Target: DUF2922 domain-containing protein from Clostridium; the chain shown may be one domain of it: MATTTTIVMSFKDPVEKTFKLSVRDVNPEINEDNINALMDNIVANNVIETEYGALASKEKAEVIVKEVTEVNLV

Starting binder, a nanobody (VHH): QVQLVESGGGLVQVGGSLRLSCVVSGSVSNIIGIGWYRQAPGKRREMVADIYFEDLILYAGSVKGRFTISRDNAKKTSYLQMNNVKPEDTGVYYCRLFTKNSYWGQGTQVTVSS

Predicted starting complex, target first:
């Protein structure tokens, strides 16, 4: 059984269009405060721009946990 | 107790290269990432490059294509390779460890001269 954790972060650009950014294989102990701090840092530093300008605000974040169980084949 | 120690700063000619290192000692949980920030005299501290988690790397537009951030997890060290440096790259370079809060090093001076 293998488990992976992905964070999907959604932001709004200046025209209220959604931009999504995913990070795979994160520490499953990641918490809400860490995700908020990361998203705040991304917005504050204006390092991501869409065709309409720099990301304006955070919208939502989702934590996706994937569990893979191998089936023994004979 | 977390300490960040930057090294590798100094004088570099325009168009030259320099490699900065940041060694992290001590322990801290729930690390989001590590990055490099810089501050010129009389200006605000600005982001240069961040590595979030394992492999999300973001660069400031002014350094993209010229600087490369990397890390060696075994040595708990982050590197900033600065290539094709310009006068506007002059400043104090700070290592930042991201958690819920931030930990900062004391900085290393980089001076670009012609």

Residues are numbered sequentially along each chain shown, not by an antibody scheme. Every structure here was computed, and every effect on binding is likewise a computational prediction, not a measurement.

### Variant 1: F53I/L56H/T99M

Swapping in F53I/L56H/T99M was predicted to give a weaker binder, so the starting design stayed the reference. In that design, Phe53 and Leu56 of CDR2 lay against target hydrophobics: Phe53 against Ile7, Val23, Val26, Ile30 and Leu38, and Leu56 against Leu21 and Val23. Thr99 of CDR3 made only slight contact with Asn34 and Ala37. The variant gave no reliable pose. A polar histidine probably suited the Leu21/Val23 patch poorly, but the three substitutions were not separated.

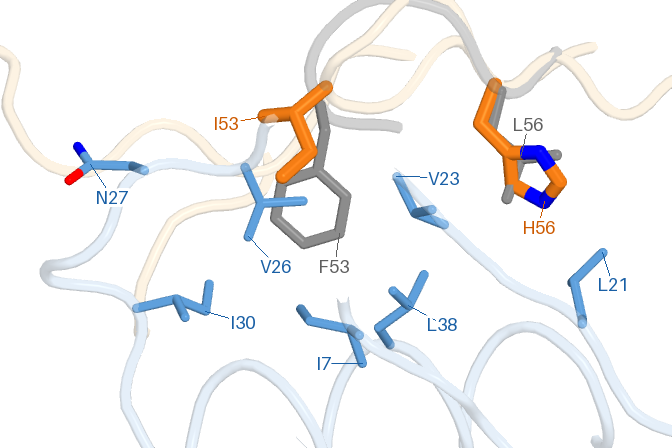
F53I and L56H laid onto the earlier design's pose, with the old side chains in gray, the new ones in orange and target residues including Ile7, Leu21, Val23 and Leu38 in blue. Here and below, any dashes link polar atoms that lie close in one sampled model; the discussion ignores those that don't recur across predictions.

### Variant 2: N30L

In summary, N30L was a neutral change by prediction, and the reference was kept. Asn30, in CDR1, had grazed Glu29, Asn31 and Asn34 of the target. Leu30 rested more firmly on Asn27 and Glu29, but contacts were lost elsewhere: Ile32 with Leu38, Tyr52 with Ile42, and Leu58 with Ile48. The new contacts were with polar residues, which probably offered a leucine little, and the losses may have offset them.

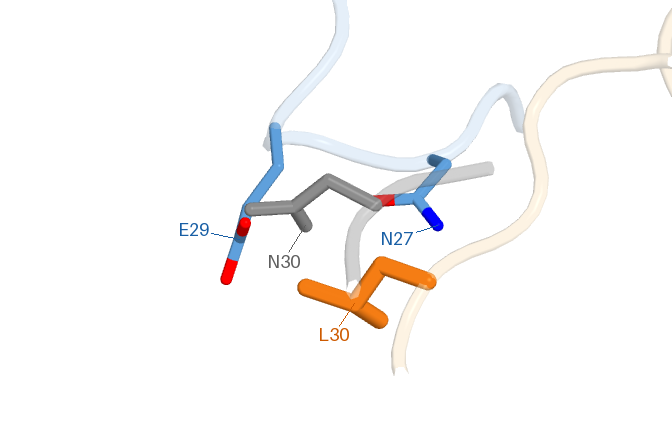
N30L, with the old binder laid onto the new pose, beside target residues Asn27 and Glu29.

### Variant 3: L58Y/K100I

Against the reference, the L58Y/K100I variant was predicted to win on affinity, and it became the new reference. Leu58, in CDR2, had touched Ile42, Val47 and Ile48; Tyr58 kept the last two, and the neighboring Tyr52 gained contact with Val47. In CDR3, Lys100 had formed a salt bridge with Asp33, which Ile100 replaced with plain contact to Asp33 and Asn34. Tyrosine's larger aromatic surface may have helped over the Val47/Ile48 loop, but the pair was tested together, so neither substitution can take the credit.

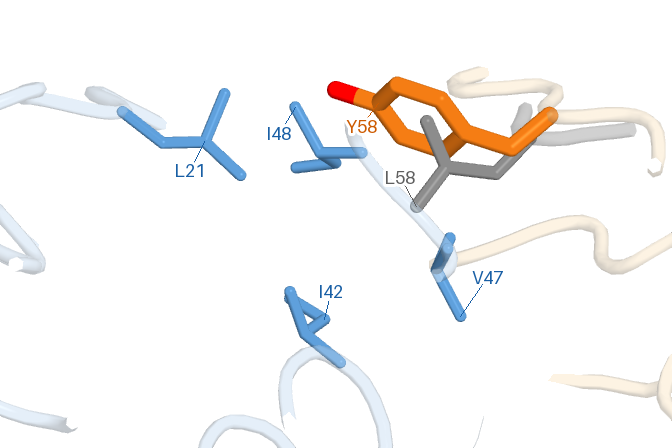
L58Y beside target residues Leu21, Ile42, Val47 and Ile48.

### Variant 4: Y58R

The thing to know about Y58R is that it was predicted to weaken the interaction with the target, and by a large margin. The reference was unchanged. Tyr58 had covered Val47 and Ile48 on the target; with Arg58 the model did not settle on a dependable pose. As this was a single substitution, the loss belongs to position 58. The likely reason is that a charged side chain is poorly matched to two aliphatic residues.

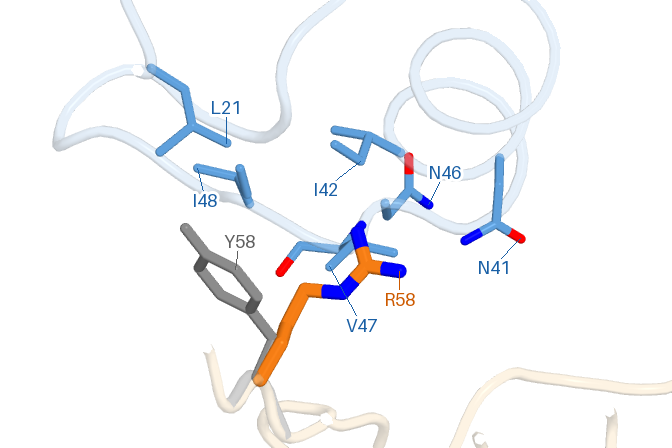
Y58R laid onto the earlier design's pose, near target residues Asn41, Ile42, Val47 and Ile48.

### Variant 5: Y58H/T99D

With Y58H/T99D swapped in, the binder was predicted to end up much weaker, and the reference was retained. Tyr58 had lain over Val47 and Ile48, while Thr99 made marginal contact with Asn34 and Ala37. Neither His58 nor Asp99 could be placed with confidence. Histidine is aromatic but smaller and more polar than tyrosine, which may have cost contact with the hydrophobic pair. The share due to T99D is unknown.

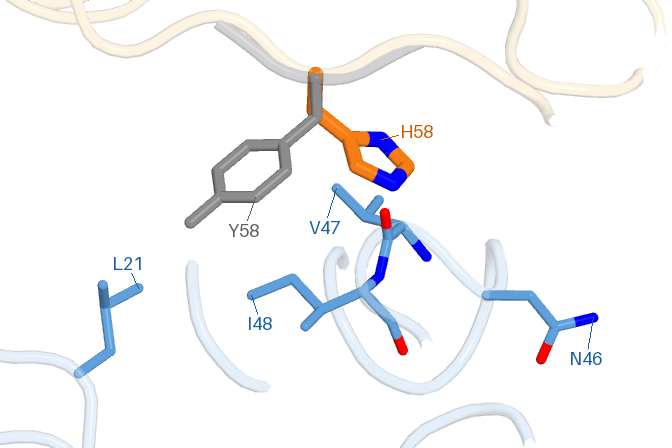
Y58H laid onto the earlier design's pose, near target residues Leu21, Asn46, Val47 and Ile48.

### Variant 6: Y52R/R96L

In summary, Y52R/R96L was a large setback by prediction, and the reference stood. Tyr52, in CDR2, had combined contact with Leu38, Ile42 and Val47 with a hydrogen bond to Asn41. Arg96, in CDR3, had also hydrogen-bonded to Asn41. No trustworthy pose was obtained for the variant. Arginine probably replaced the tyrosine's aromatic contact badly in this hydrophobic setting, and leucine could not restore a side-chain hydrogen bond at position 96. The two effects were not isolated.

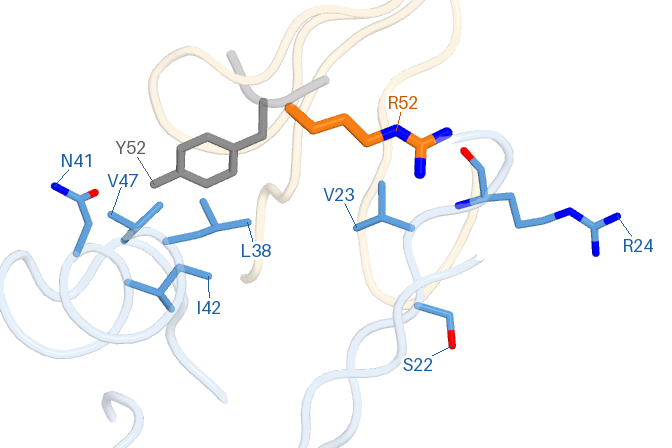
Y52R near target residues Leu38, Asn41, Ile42 and Val47.

### Variant 7: Y58L/I100K/N101D

Against the reference, the Y58L/I100K/N101D variant was predicted to lose on affinity, so it was not carried forward. Leu58 touched Ile42 as well as Val47 and Ile48, and Lys100 formed a salt bridge with Asp33 where Ile100 had rested on Asp33 and Asn34. Residue 101, in CDR3, had no steady target contact before or after. Tyr52 lost its contact with Val47. The listed contacts do not fully explain the result: a gained salt bridge did not bring a better prediction.

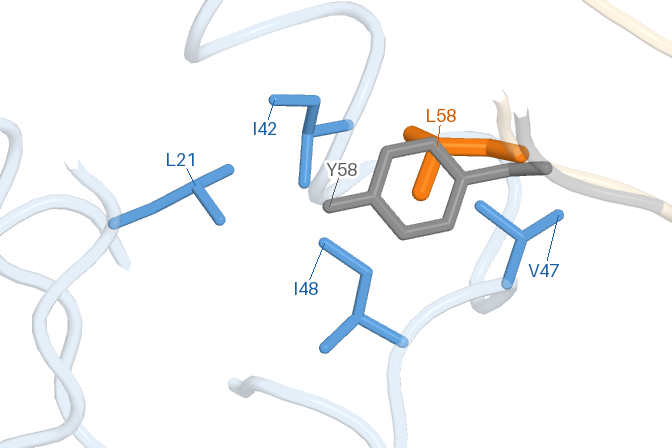
Y58L beside target residues Leu21, Ile42, Val47 and Ile48.

### Variant 8: F98I

The thing to know about F98I is that it was predicted to weaken the interaction with the target severely. The reference did not change. Phe98, in CDR3, had lain against Asn41, a helical residue of the target. With Ile98, the computed complex no longer had a reliable pose. This single substitution kept the side chain hydrophobic but removed its aromatic ring, so the ring itself was probably important.

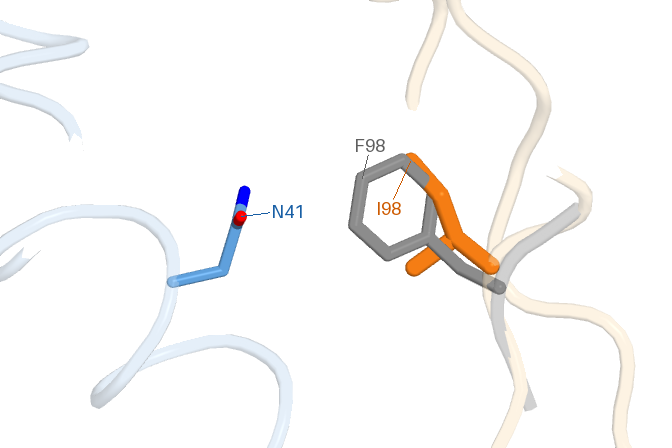
F98I laid onto the earlier design's pose, beside target residue Asn41.

### Variant 9: Y52I/T99P/I100F

Swapping in Y52I/T99P/I100F was predicted to leave a far weaker binder, and the reference was kept. Tyr52 had touched Leu38, Ile42 and Val47 and hydrogen-bonded to Asn41; Thr99 had skimmed Asn34 and Ala37; Ile100 had rested on Asp33 and Asn34. None of the replacements had a dependable placement. Isoleucine is hydrophobic but cannot make a side-chain hydrogen bond to Asn41, a plausible part of the loss. The other two substitutions may also have contributed.

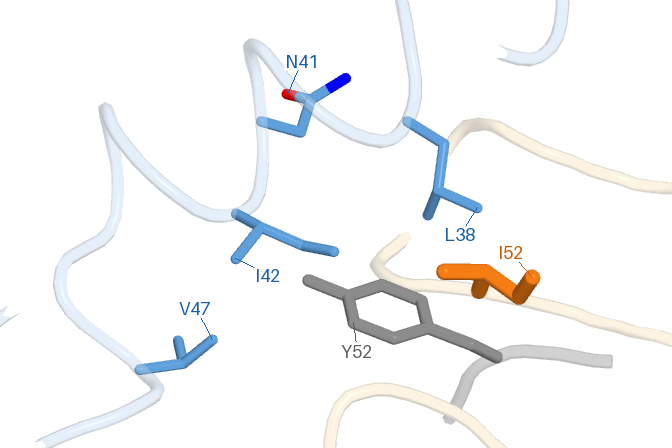
Y52I near target residues Leu38, Asn41, Ile42 and Val47.

### Variant 10: I100D

In summary, I100D was an improvement by prediction, and it became the new reference. Ile100 had rested on Asp33 and Asn34. Asp100 still touched Asp33 but placed a like charge close to it, which would ordinarily be expected to be unfavorable. The contacts therefore do not explain the gain. Because this was the only substitution, however, the predicted benefit belongs to position 100.

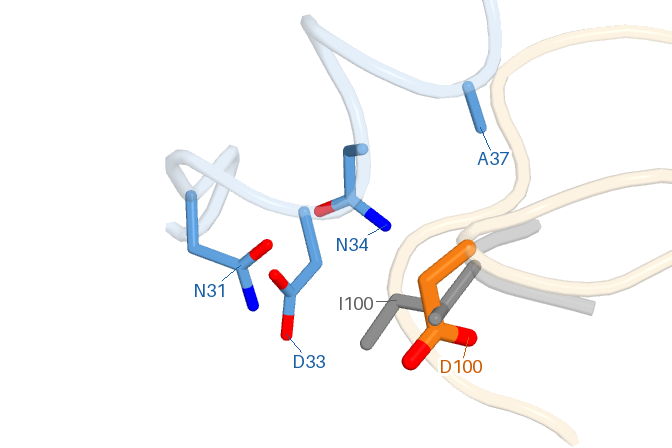
I100D near target residues Asn31, Asp33, Asn34 and Ala37.

### Variant 11: Y52T/F98T

Against the reference, the Y52T/F98T variant was predicted to lose heavily on affinity, and it was set aside. Tyr52 had joined contact with Leu38, Ile42 and Val47 to a hydrogen bond with Asn41, and Phe98 had lain against the same asparagine. The model found no convincing pose with threonine at both positions. Two small side chains in place of two aromatic ones probably left much of this surface uncovered, though their separate costs were not resolved.

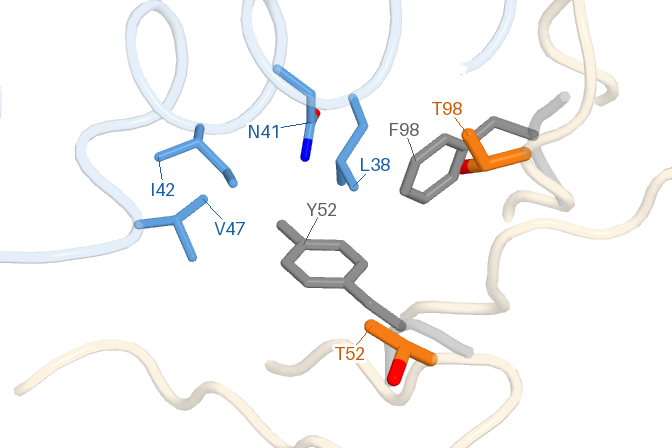
Y52T and F98T laid onto the earlier design's pose, near target residues Leu38, Asn41, Ile42 and Val47.

### Variant 12: I32V/R96S/N101T

The thing to know about I32V/R96S/N101T is that it was predicted to strengthen the interaction with the target, and it became the new reference. Val32, in CDR1, kept the contacts of Ile32 with Ile30, Asn34 and Leu38. Ser96 lost the hydrogen bond that Arg96 had made to Asn41, while Thr101 came into slight contact with Ala37. Elsewhere, the binder's Asn30 gained a hydrogen bond to Asn34. That gain may have helped offset the loss at position 96, but the combination does not show which substitution mattered.

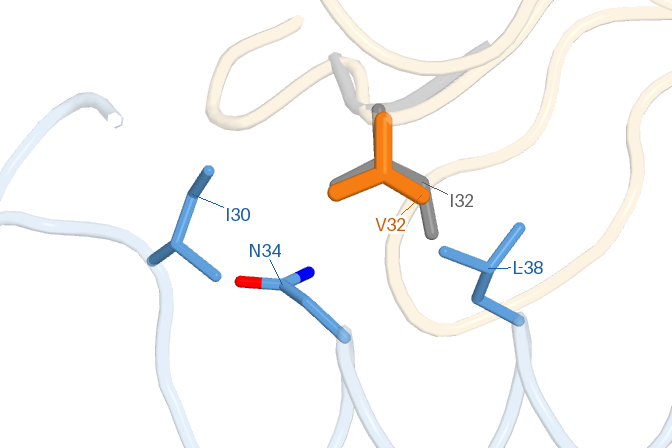
I32V beside target residues Ile30, Asn34 and Leu38.

### Variant 13: D100K

With D100K swapped in, the binder was predicted to end up far weaker, and the reference was retained. Asp100 had sat against Asp33 despite the like charge. Lys100 also touched Asp33, but no salt bridge was seen, and the hydrogen bond between the binder's Asn30 and the target's Asn34 disappeared. Opposite charges alone would have suggested a gain, so the local contacts leave the size of this loss unexplained.

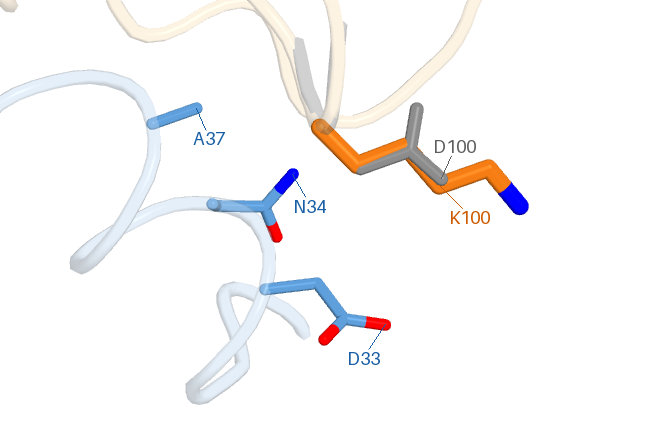
D100K near target residues Asp33, Asn34 and Ala37.

### Variant 14: Y58I

In summary, Y58I was a setback by prediction, and the reference remained in place. Ile58 kept the contacts of Tyr58 with Val47 and Ile48, but the hydrogen bond from the binder's Asp50 to Asn41 was lost. Since this was a single substitution, hydrophobic character alone was evidently not enough at position 58 in the model. The smaller, non-aromatic side chain probably covered the loop less well.

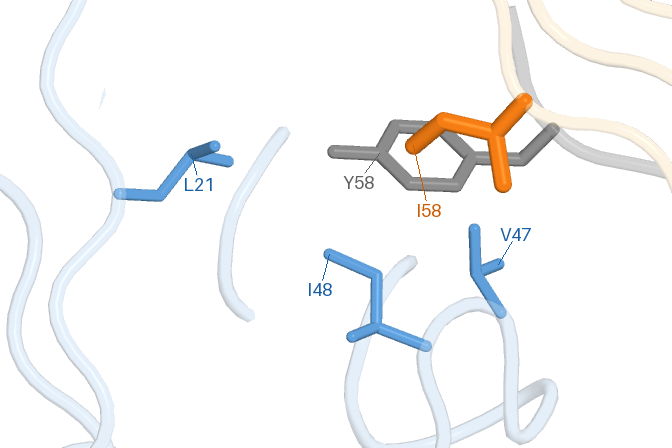
Y58I beside target residues Leu21, Val47 and Ile48.

### Variant 15: V32L/Y52F/T99S

Against the reference, the V32L/Y52F/T99S variant was predicted to lose on affinity by a wide margin, and it was not adopted. Val32 had touched Ile30, Asn34 and Leu38; Tyr52 had reached Leu38, Ile42 and Val47 and hydrogen-bonded to Asn41; Thr99 had brushed Asp33, Asn34 and Ala37. The variant's pose was unreliable. Phenylalanine keeps the ring of tyrosine but lacks its hydroxyl, so losing the Asn41 hydrogen bond is a plausible contributor. The three substitutions were not separated.

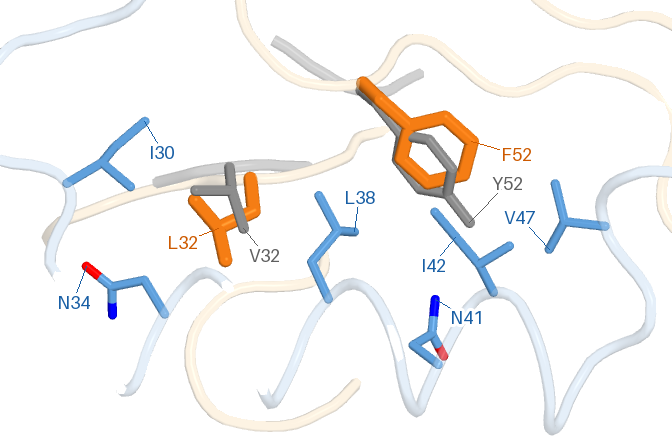
V32L and Y52F near target residues Ile30, Asn34, Leu38, Asn41 and Ile42.

### Variant 16: D50Y

The thing to know about D50Y is that it was predicted to weaken the interaction with the target greatly. The reference was unchanged. Asp50, in CDR2, had hydrogen-bonded to Asn41, whereas Tyr50 had no steady target contact. Tyr37 lost its hydrogen bond to Asn41 and its contact with Asn45, and Val32 lost Ile30. New contacts from Met47 to Asn45, Tyr52 to Asn41 and Phe98 to Ala37 did not compensate. The bulkier, uncharged tyrosine probably disturbed the polar arrangement around Asn41.

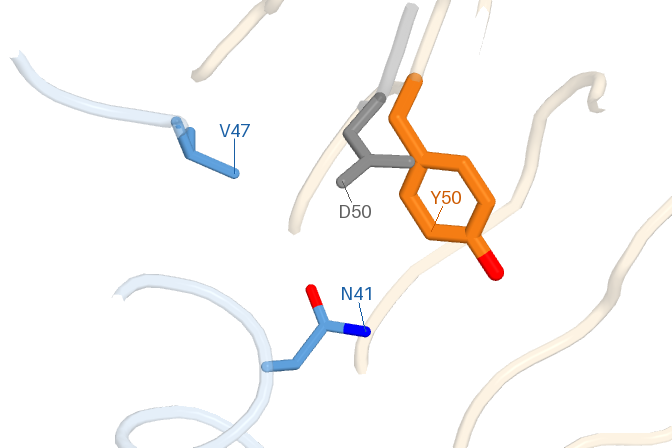
D50Y near target residues Asn41 and Val47.

### Variant 17: Y52F/Y58L/T99D

Swapping in Y52F/Y58L/T99D was predicted to make a far weaker binder, so the reference stayed. Tyr52 had contacted Leu38, Ile42 and Val47 and hydrogen-bonded to Asn41, Tyr58 had covered Val47 and Ile48, and Thr99 had lightly touched Asp33, Asn34 and Ala37. None of the new side chains could be placed confidently. Both tyrosine replacements removed a hydroxyl, and Asp99 added negative charge near Asp33; any of these may have contributed.

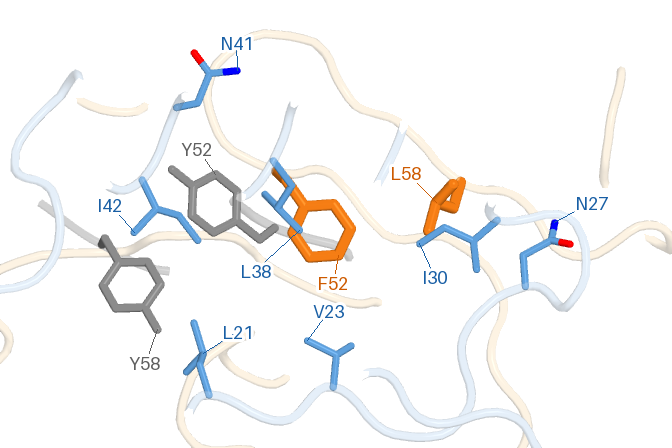
Y52F and Y58L near target residues Leu21, Val23, Leu38, Asn41 and Ile42.

### Variant 18: F98L

In summary, F98L was a large setback by prediction, and the reference was not replaced. Phe98 had lain against Asn41, but the model with Leu98 had no reliable pose. Leucine is hydrophobic and fairly large, yet it has no aromatic ring. The absence of that ring is the most likely reason for the loss of this single-substitution variant.

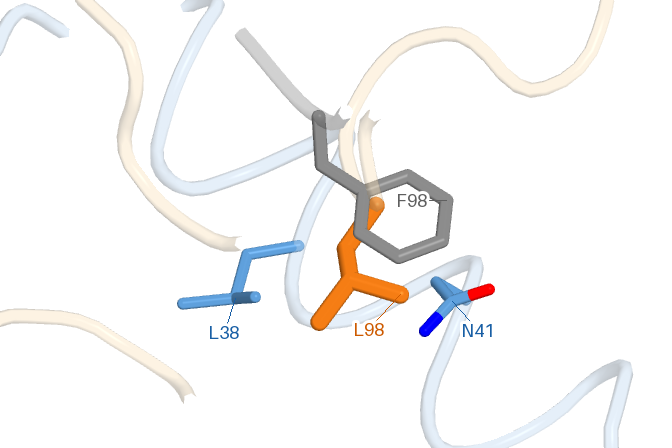
F98L near target residues Leu38 and Asn41.

### Final design and what the target favors

The overall best was the variant 12 design, which carried L58Y, I32V, R96S, K100D and N101T relative to the start. It was predicted to bind far better than the starting design, with moderate confidence in its interface.

Final binder: QVQLVESGGGLVQVGGSLRLSCVVSGSVSNIVGIGWYRQAPGKRREMVADIYFEDLIYYAGSVKGRFTISRDNAKKTSYLQMNNVKPEDTGVYYCSLFTDTSYWGQGTQVTVSS

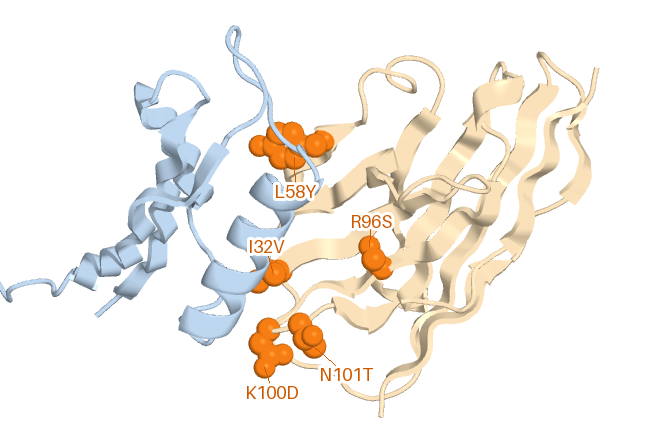
The whole final complex, with the target in pale blue, the binder in pale orange and the side chains that differ from the start as orange spheres.

The predictions favor a binder that covers the target's hydrophobic surface while satisfying Asn41. In the final model, Phe53 reached Ile7, Val23, Val26, Ile30 and Leu38, Leu56 touched Leu21, and Val32 met Ile30, Asn34 and Leu38. Large hydrophobic side chains appear suitable at 53 and 56, though the only substitutions there were tested together. Valine was acceptable at 32, but its own contribution is unknown.

Position 58 favored tyrosine over the Val47/Ile48 loop. Arginine and isoleucine each lost when tested alone, and histidine and leucine lost in combinations. Position 98 called for phenylalanine against Asn41: isoleucine and leucine both failed as single substitutions. Tyrosine at 52 offered both hydrophobic contact and a hydrogen bond to Asn41. Every replacement tried there lost heavily, but always alongside other changes, so its importance is likely, not proven.

Around Asn41, the predictions also favored keeping Asp50, whose replacement by tyrosine was costly. The hydrogen bond from Arg96 seemed dispensable within the variant 12 combination. Thr99 is best left alone as a precaution, since every variant that changed it lost, though never on its own.

Position 100 calls for the most caution. Aspartate was predicted to be better than isoleucine and much better than lysine in direct single substitutions, despite sitting near the target's Asp33. The contacts do not explain this, so it should not be turned into a general rule about charge. For this target, the predictions advise against placing arginine over Val47/Ile48, trading Phe98 for an aliphatic side chain, or adding lysine at 100 merely to pair with Asp33.